A glutamate on a strand, close to a valine-bearing loop, marks this site on the glycine cleavage system H protein from Schistosomatidae.

Target sequence: MYVLLGRPTSLISKTILLSRTFSTSCKLTSNVYYTQKHEWIKVNGDVGTVGISKYAEQNLGDIVYVELPAVGDKVNVNDQCAVVESVKAVSEVYSPVSGTIIEVNSDVEKSTKIINQSPSDEGWLFKLRLSDLSQVKNLLSEENYDKFLTSES

Starting minibinder, 87 residues: DNIIRELIRKLNDGNPDEVFKRLREYVKKNPLTEETKRILRELYIVLVEQMKKNPKLEKYIKELIEIFREFVKRFRKAKRKKKKKKR

Modelled complex:
């Protein structure tokens, strides 16, 4: 009854909401956001993990090449920072947010099959420290991304 | 080039081992071009379609993916070097 009413329990509701956001709920509340260019980002605190969506993976098919950014690179939102190439096509990967690259997935460089097998989890491409957390508000929720895919014609 | 397109025709004749032997030799010996990349994609599409009738072709699809992977790595490095030299 905490969130719906906006009443004396609002402090408790804020604490519960913040806890659920930071606890990375894997059920109904998602910390995953999408772009219209089919990237996803999972946000945990000020760290974002970025990959390509399942839709992008399905369109690409068997992935054969990936080019990842360098750790320490500073990127702005919508900068091209990676490339994923399949037998069928090439996909440039743009950063969903501004920040500094702090980690790249070396397992994906060694075996691009990981992206095909697990695009939303083990197939992540890079992690960055967000310089402006408010930019996440401009991204699509999972629900709105699904609606975007349906309206794409 | 012409040789890869001829290999696609020979694949339809049902001799995948010969096709892949010649493909490996071609990729090792020849220049990196967009046309060769496109022809390798066409071969991939044909193999995937034929695998529906002959699942034993799966190993050849996996082998083509690896050949394509090595080709793309060399192709990408060559394009980066050309861009740097244009300055």

All structures and binding changes here are computational predictions, not laboratory observations.

That glutamate, target Glu85, forms salt bridges with binder Lys37, Arg41 and Arg76. The loop's Val87 lies against binder Arg41 and Tyr44 from helix 3, and Ile65 and Phe68 from helix 4. Every edit is made in the binder, on the best design so far.

## Trial 1: Positions 29 and 76

Lys29 to Glu alters a helix 2 residue with no lasting target contact. Arg76 to Tyr replaces a helix 4 residue that rests on target Tyr65 and pairs with Glu85. With these edits, predicted binding comes out weaker than for the starting design, which stays.

Glu29 remains off the interface, while Tyr76 touches target Tyr65 and Val83 and hydrogen-bonds to Glu85. The large ring may fit poorly, or the charge reversal may cost something; the contacts do not settle it.

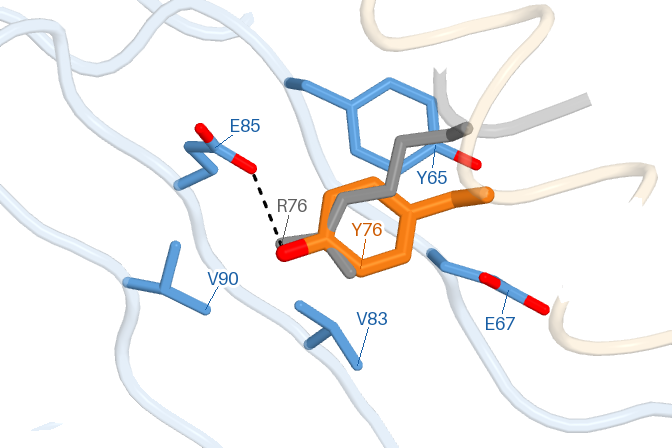
Arg76 to Tyr, with the old side chain gray, the new one orange, and target residues including Tyr65, Val83 and Glu85 blue. Dashes in these pictures mark polar contacts in a single prediction; the text follows the consensus of the predictions, so the two can differ.

## Trial 2: Positions 37, 44 and 72

The edits are Lys37 to Asn, Tyr44 to Phe and Val72 to Ile. Lys37 pairs with target Glu85, Tyr44 hydrogen-bonds to target Asp62, and Val72 sits against target Val64, Tyr65 and Glu85. The binder bearing these edits is predicted to stick far worse than the start and is dropped.

No reliable bound arrangement emerges. Lost charge at 37 or crowding at 72 could contribute, but neither is tested alone.

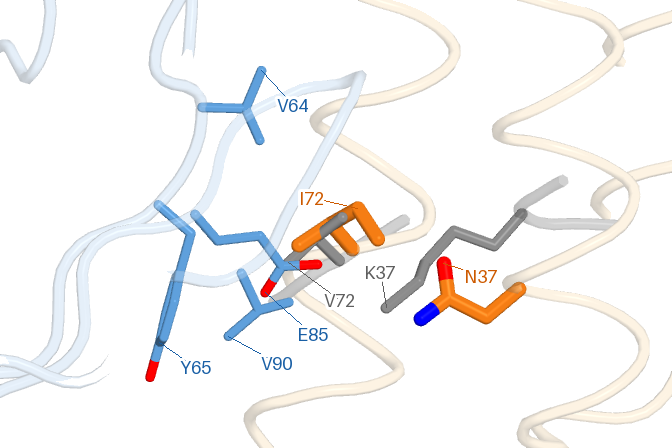
Val72 to Ile and Lys37 to Asn, near target Val64, Tyr65 and Glu85.

## Trial 3: Positions 68 and 69

Phe68 to Met and Arg69 to Phe change neighbours on helix 4. Phe68 covers target Val64 and Val87, while Arg69 hydrogen-bonds to target Thr112 and the Val64 backbone. If I had to sum up the prediction in a word, it'd be worse, and by a long way. Neither edit is kept.

The variant cannot be placed on the target with confidence. A phenylalanine side chain cannot supply arginine's hydrogen bonds, and flexible methionine may cover the valines less well than a ring.

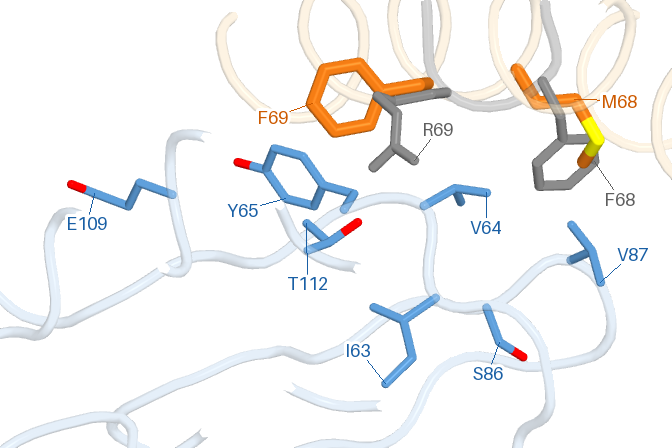
Arg69 to Phe and Phe68 to Met, near target Val64, Val87 and Thr112.

## Trial 4: Positions 37, 66 and 69

Here we have Lys37 to Arg, Glu66 to Ile and Arg69 to Tyr. The old residues respectively pair with target Glu85, graze Lys113, and bond to Val64 and Thr112. The computed call: far worse than the start, which stands.

The docking is too uncertain to read contacts from. Since position 37 keeps its charge, suspicion falls more naturally on helix 4, though any of the edits could matter.

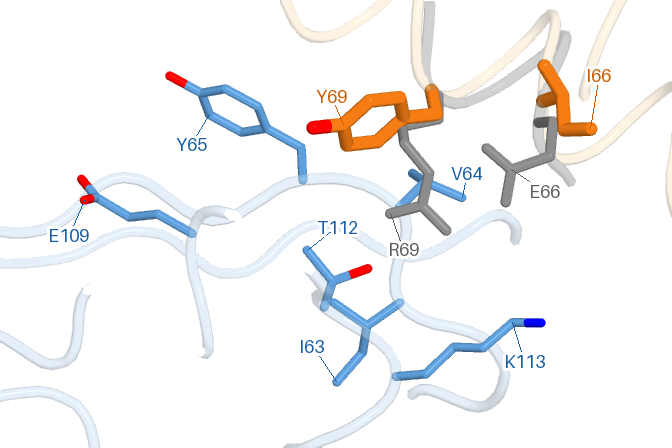
Arg69 to Tyr and Glu66 to Ile, near target Val64, Thr112 and Lys113.

## Trial 5: Positions 44 and 69

Tyr44 to Glu accompanies Arg69 to Tyr. Tyr44 meets target Asp62, Val87 and Lys88, and Arg69 meets target Val64 and Thr112. Modelled binding strength for this variant seems far lower than for the start, so it is set aside.

Again there is no dependable complex. Glutamate at 44 might be repelled by target Asp62, and a rigid tyrosine may not reach arginine's partners.

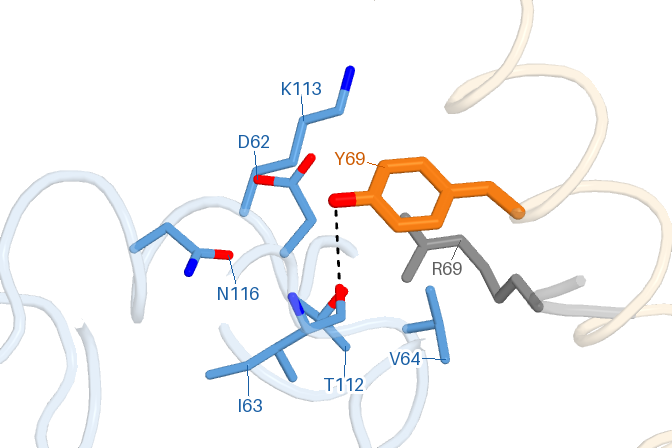
Arg69 to Tyr, near target Ile63, Val64 and Thr112.

## Trial 6: Positions 41, 44 and 69

Arg41 to His joins Tyr44 to Asn and Arg69 to Glu. Arg41 pairs with target Glu85, bonds to the Val87 backbone and lies along Lys88; Tyr44 and Arg69 have the contacts just described. Note that these edits are expected to weaken the complex greatly, so we keep the start.

The binder finds no convincing placement. All three replacements are shorter and two give up a positive charge, which plausibly strips contacts from both helices at once.

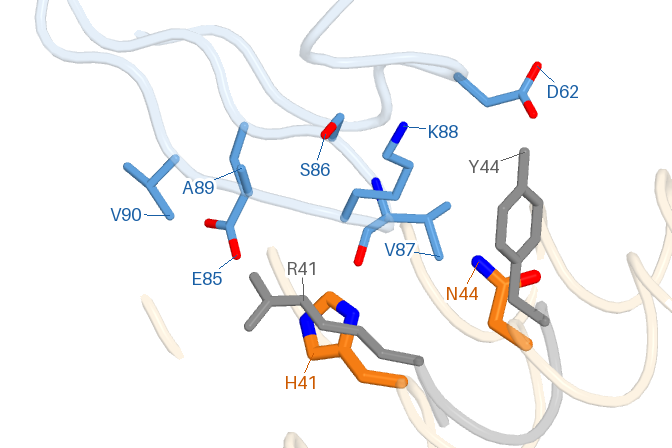
Arg41 to His and Tyr44 to Asn, overlaid on the earlier design's pose, near target Asp62, Glu85 and Val87.

## Trial 7: Positions 17 and 76

Asp17 to Glu lies on helix 2, off the interface. Arg76 to His revisits the partner of target Tyr65 and Glu85. With these edits, predicted binding comes out stronger than for the start, and this becomes the best design so far.

His76 stays against Tyr65 and trades the Glu85 salt bridge for a hydrogen bond, while Glu17 makes no lasting contact. A salt bridge from 76 thus appears dispensable. A compact polar ring may suit this spot, though its effect is not isolated.

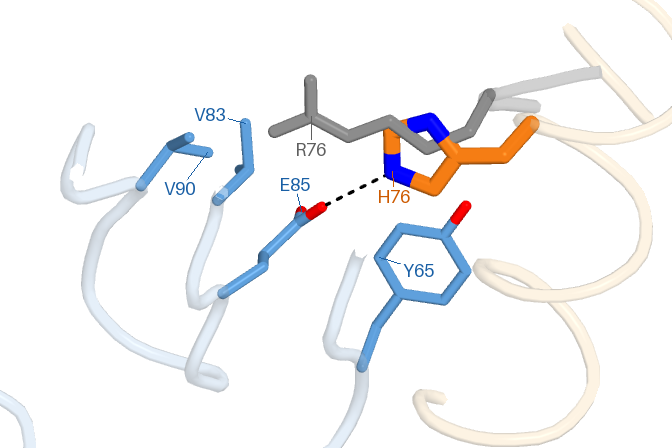
Arg76 to His, near target Tyr65 and Glu85.

## Trial 8: Positions 37, 66 and 69

The edits are Lys37 to Arg, Glu66 to Met and Arg69 to Ile. Lys37 pairs with target Glu85 and Glu66 grazes target Lys113. Arg69 now bonds to target Thr112 and the Ile63 backbone, close to the like charge of Lys113. This binder is predicted to stick far worse than the best design so far and is discarded.

Arg37 keeps the salt bridge, Met66 has no steady partner, and Ile69 touches target Val64 without hydrogen bonding. Some contacts appear elsewhere, but binder Tyr44 and Ile65 both leave target Asp62. Arginine's hydrogen bonds probably outweigh any repulsion from Lys113.

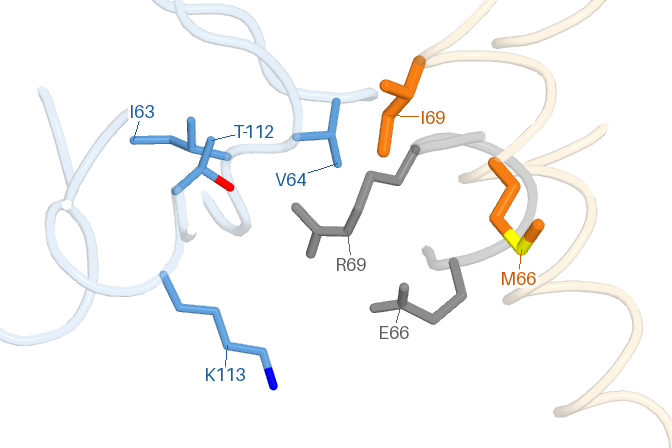
Arg69 to Ile and Glu66 to Met, near target Ile63, Val64, Thr112 and Lys113.

## Trial 9: Positions 44, 52 and 62

Tyr44 to Phe removes the hydroxyl that bonds to target Asp62. Lys52 to Tyr on helix 3 and Lys62 to Asp on helix 4 replace residues without steady target contacts. In a word, the prediction is better, and all three edits carry forward.

Phe44 only brushes target Val87, but Tyr52 now hydrogen-bonds to target Asp62. The binder's own Asp62 forms a salt bridge with target Lys113. Together these new polar links likely more than repay what position 44 gives up.

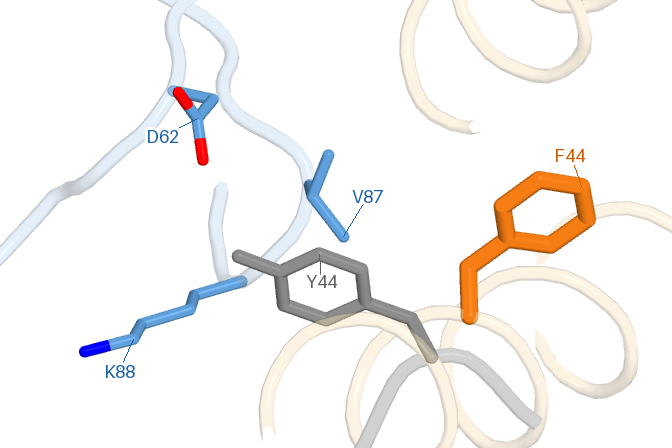
Tyr44 to Phe, near target Asp62, Val87 and Lys88.

## Trial 10: Positions 41, 68 and 72

Consider Arg41 to Asn, Phe68 to Lys and Val72 to Asn. Arg41 holds target Glu85 and the stretch from Ser86 to Ala89, while Phe68 and Val72 together cover target Val64, Tyr65 and Val87. The computed call: far worse than the best design so far, so nothing is retained.

No trustworthy complex results. Polar side chains probably make poor partners for this hydrophobic patch, and asparagine cannot form Arg41's salt bridge.

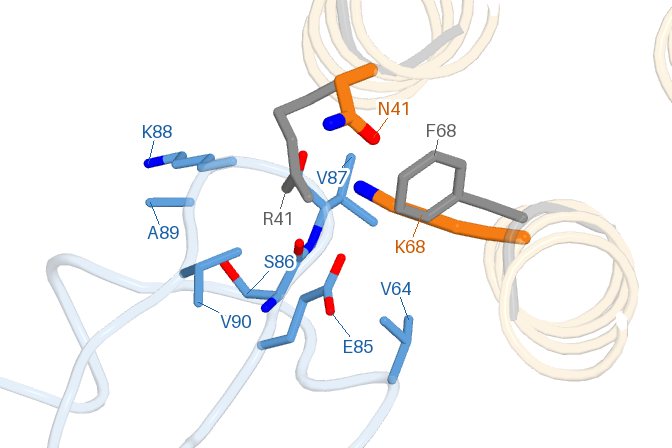
Arg41 to Asn and Phe68 to Lys, overlaid on the earlier design's pose, near target Val64, Glu85 and Val87.

## Trial 11: Positions 37, 44 and 69

This trial combines Lys37 to Arg, Phe44 to Arg and Arg69 to His. The old residues respectively pair with target Glu85, brush Val87, and bond to the Ile63 backbone. Predicted binding strength seems far lower than for the best design so far, which stays.

How this variant would sit is unclear. Histidine may be too short to reach the backbone, and Arg44 could bring positive charge near target Lys88.

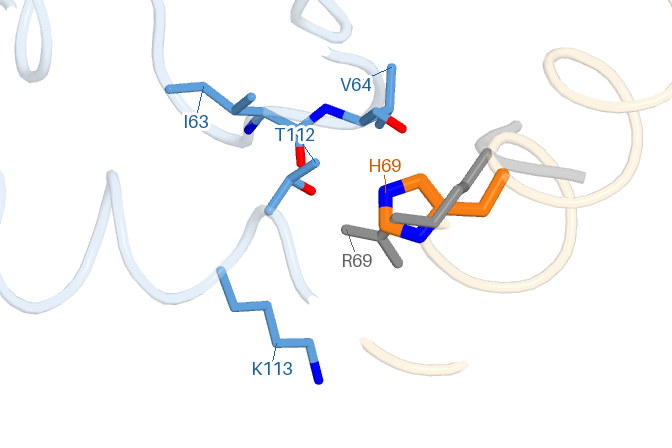
Arg69 to His, overlaid on the earlier design's pose, near target Ile63 and Val64.

## Trial 12: Positions 45 and 83

Ile45 to Ser shrinks a helix 3 residue lying against target Val87 and Lys88. Lys83 to Ala changes a helix 4 residue with no steady partner. Note that this pair is expected to strengthen the complex, and both edits join the best design so far.

Ser45 still touches Val87, and binder Val48 now reaches it too, although binder Arg41 loses its bond to that residue's backbone. Ala83 stays off the interface. The smaller side chain at 45 may let helix 3 settle against the loop.

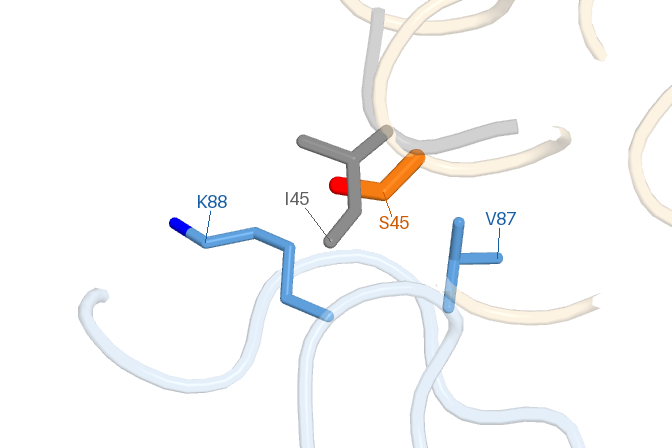
Ile45 to Ser, near target Val87 and Lys88.

## Trial 13: Positions 37 and 41

Lys37 to Tyr and Arg41 to Tyr replace both salt-bridge partners of target Glu85. With these edits, modelled binding comes out far weaker than for the best design so far, and neither is kept.

Tyr37 hydrogen-bonds to Glu85 and Tyr41 to the target's Ser86 backbone. Binder Ser45 gains a bond to the target's Val87 backbone, but it and binder Ile65 lose their packing there. Neutral hydrogen bonds apparently cannot replace all the positive charge around Glu85.

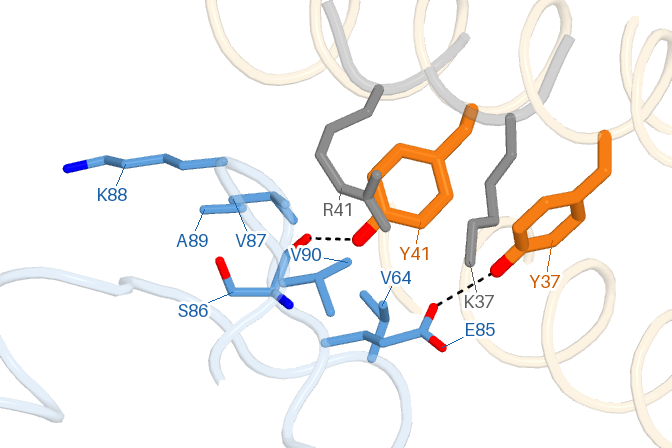
Arg41 to Tyr and Lys37 to Tyr, near target Glu85, Ser86 and Val87.

## Trial 14: Positions 44, 72 and 80

The edits are Phe44 to Leu, Val72 to His and Arg80 to Ile. Phe44 brushes target Val87, Val72 rests on target Val64 and Tyr65, and Arg80, on helix 4, hydrogen-bonds to that tyrosine. This binder is predicted to stick far worse than the best design so far and is dropped.

Its placement is unresolved. Both larger residues tried at 72 accompany steep losses, which suggests a tight space, though neither comes alone.

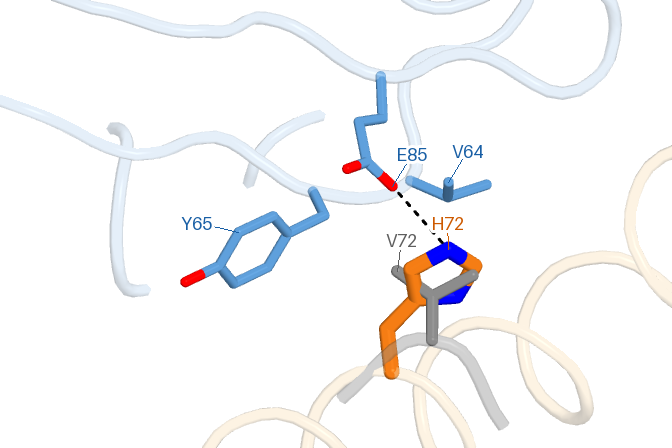
Val72 to His, near target Val64, Tyr65 and Glu85.

## Trial 15: Positions 22, 28 and 73

Arg22 to Ile and Lys28 to Ala lie on helix 2, without steady contacts. Lys73 to Ile changes a helix 4 residue that skims target Tyr65. My word for the predicted effect would be neutral, and the best design so far stays.

Ile73 skims Tyr65 just as lysine does, and the other two remain uninvolved. These positions probably contribute little to the interface.

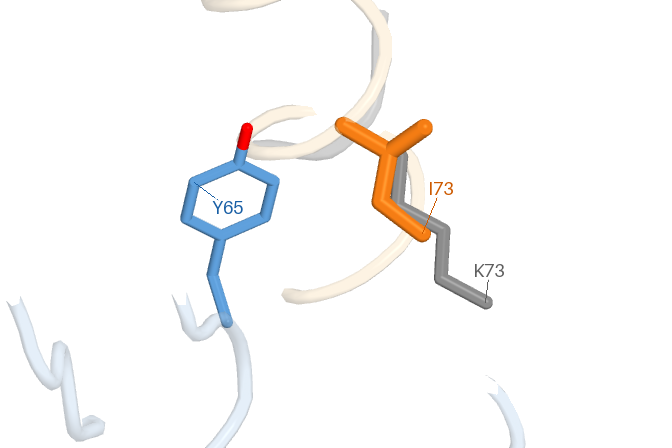
Lys73 to Ile, near target Tyr65.

## Trial 16: Positions 37, 41 and 65

Lys37 to Arg and Arg41 to Lys swap the two cations at target Glu85. Ile65 to Leu reshapes a residue touching target Asp62 and Val87. The computed call: worse than the best design so far, so the edits are not adopted.

Both salt bridges survive, and Lys41 adds backbone hydrogen bonds. However, binder Leu65, Ser45 and Val48 no longer lie against Val87. The lost packing may outweigh the added bonds.

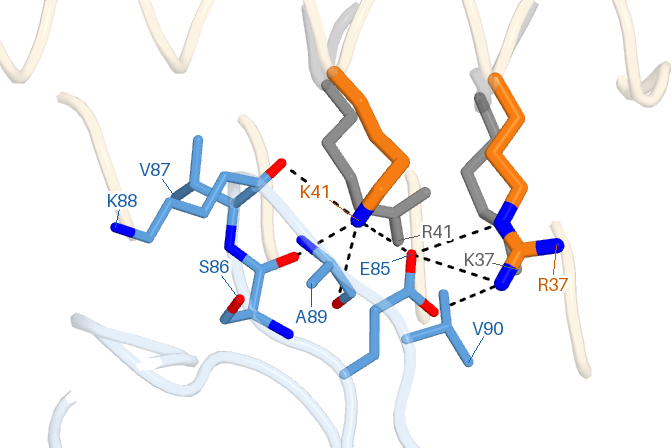
Arg41 to Lys and Lys37 to Arg, near target Glu85, Ser86, Val87 and Ala89.

## What this target wants

The overall best design comes from trial 12: DNIIRELIRKLNDGNPEEVFKRLREYVKKNPLTEETKRILRELFSVLVEQMYKNPKLEKYIDELIEIFREFVKRFHKAKRKKAKKKR

It carries Asp17 to Glu, Tyr44 to Phe, Ile45 to Ser, Lys52 to Tyr, Lys62 to Asp, Arg76 to His and Lys83 to Ala. Its predicted binding is far better than the start's, with a confidently modelled interface.

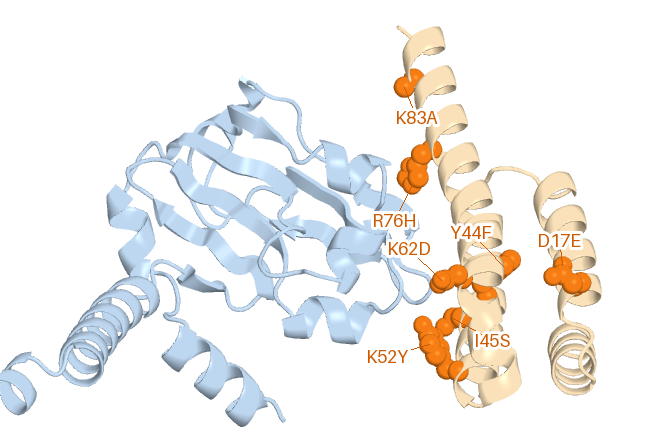
The final complex, with the target pale blue, the binder pale orange, and side chains that differ from the start as orange spheres.

The predictions favor a hydrophobic centre ringed by polar links. Binder Val48, Ile65, Phe68 and Val72 cover the target's Val64, Tyr65 and Val87, with a small serine at 45 beside the loop. Target Glu85 is best served by positive Lys37 and Arg41, plus a compact hydrogen-bonding residue at 76. Arginine is favored at 69, where it reaches the target backbone. At the rim, binder Tyr52 meets target Asp62, binder Asp62 meets target Lys113, and binder Arg80 meets target Tyr65.

The predictions disfavor replacing Arg69, removing the positive charge at 37 and 41, enlarging 72, making 68 and 72 polar, or loosening the packing around target Val87. Because every trial combines edits, each of these preferences remains an inference.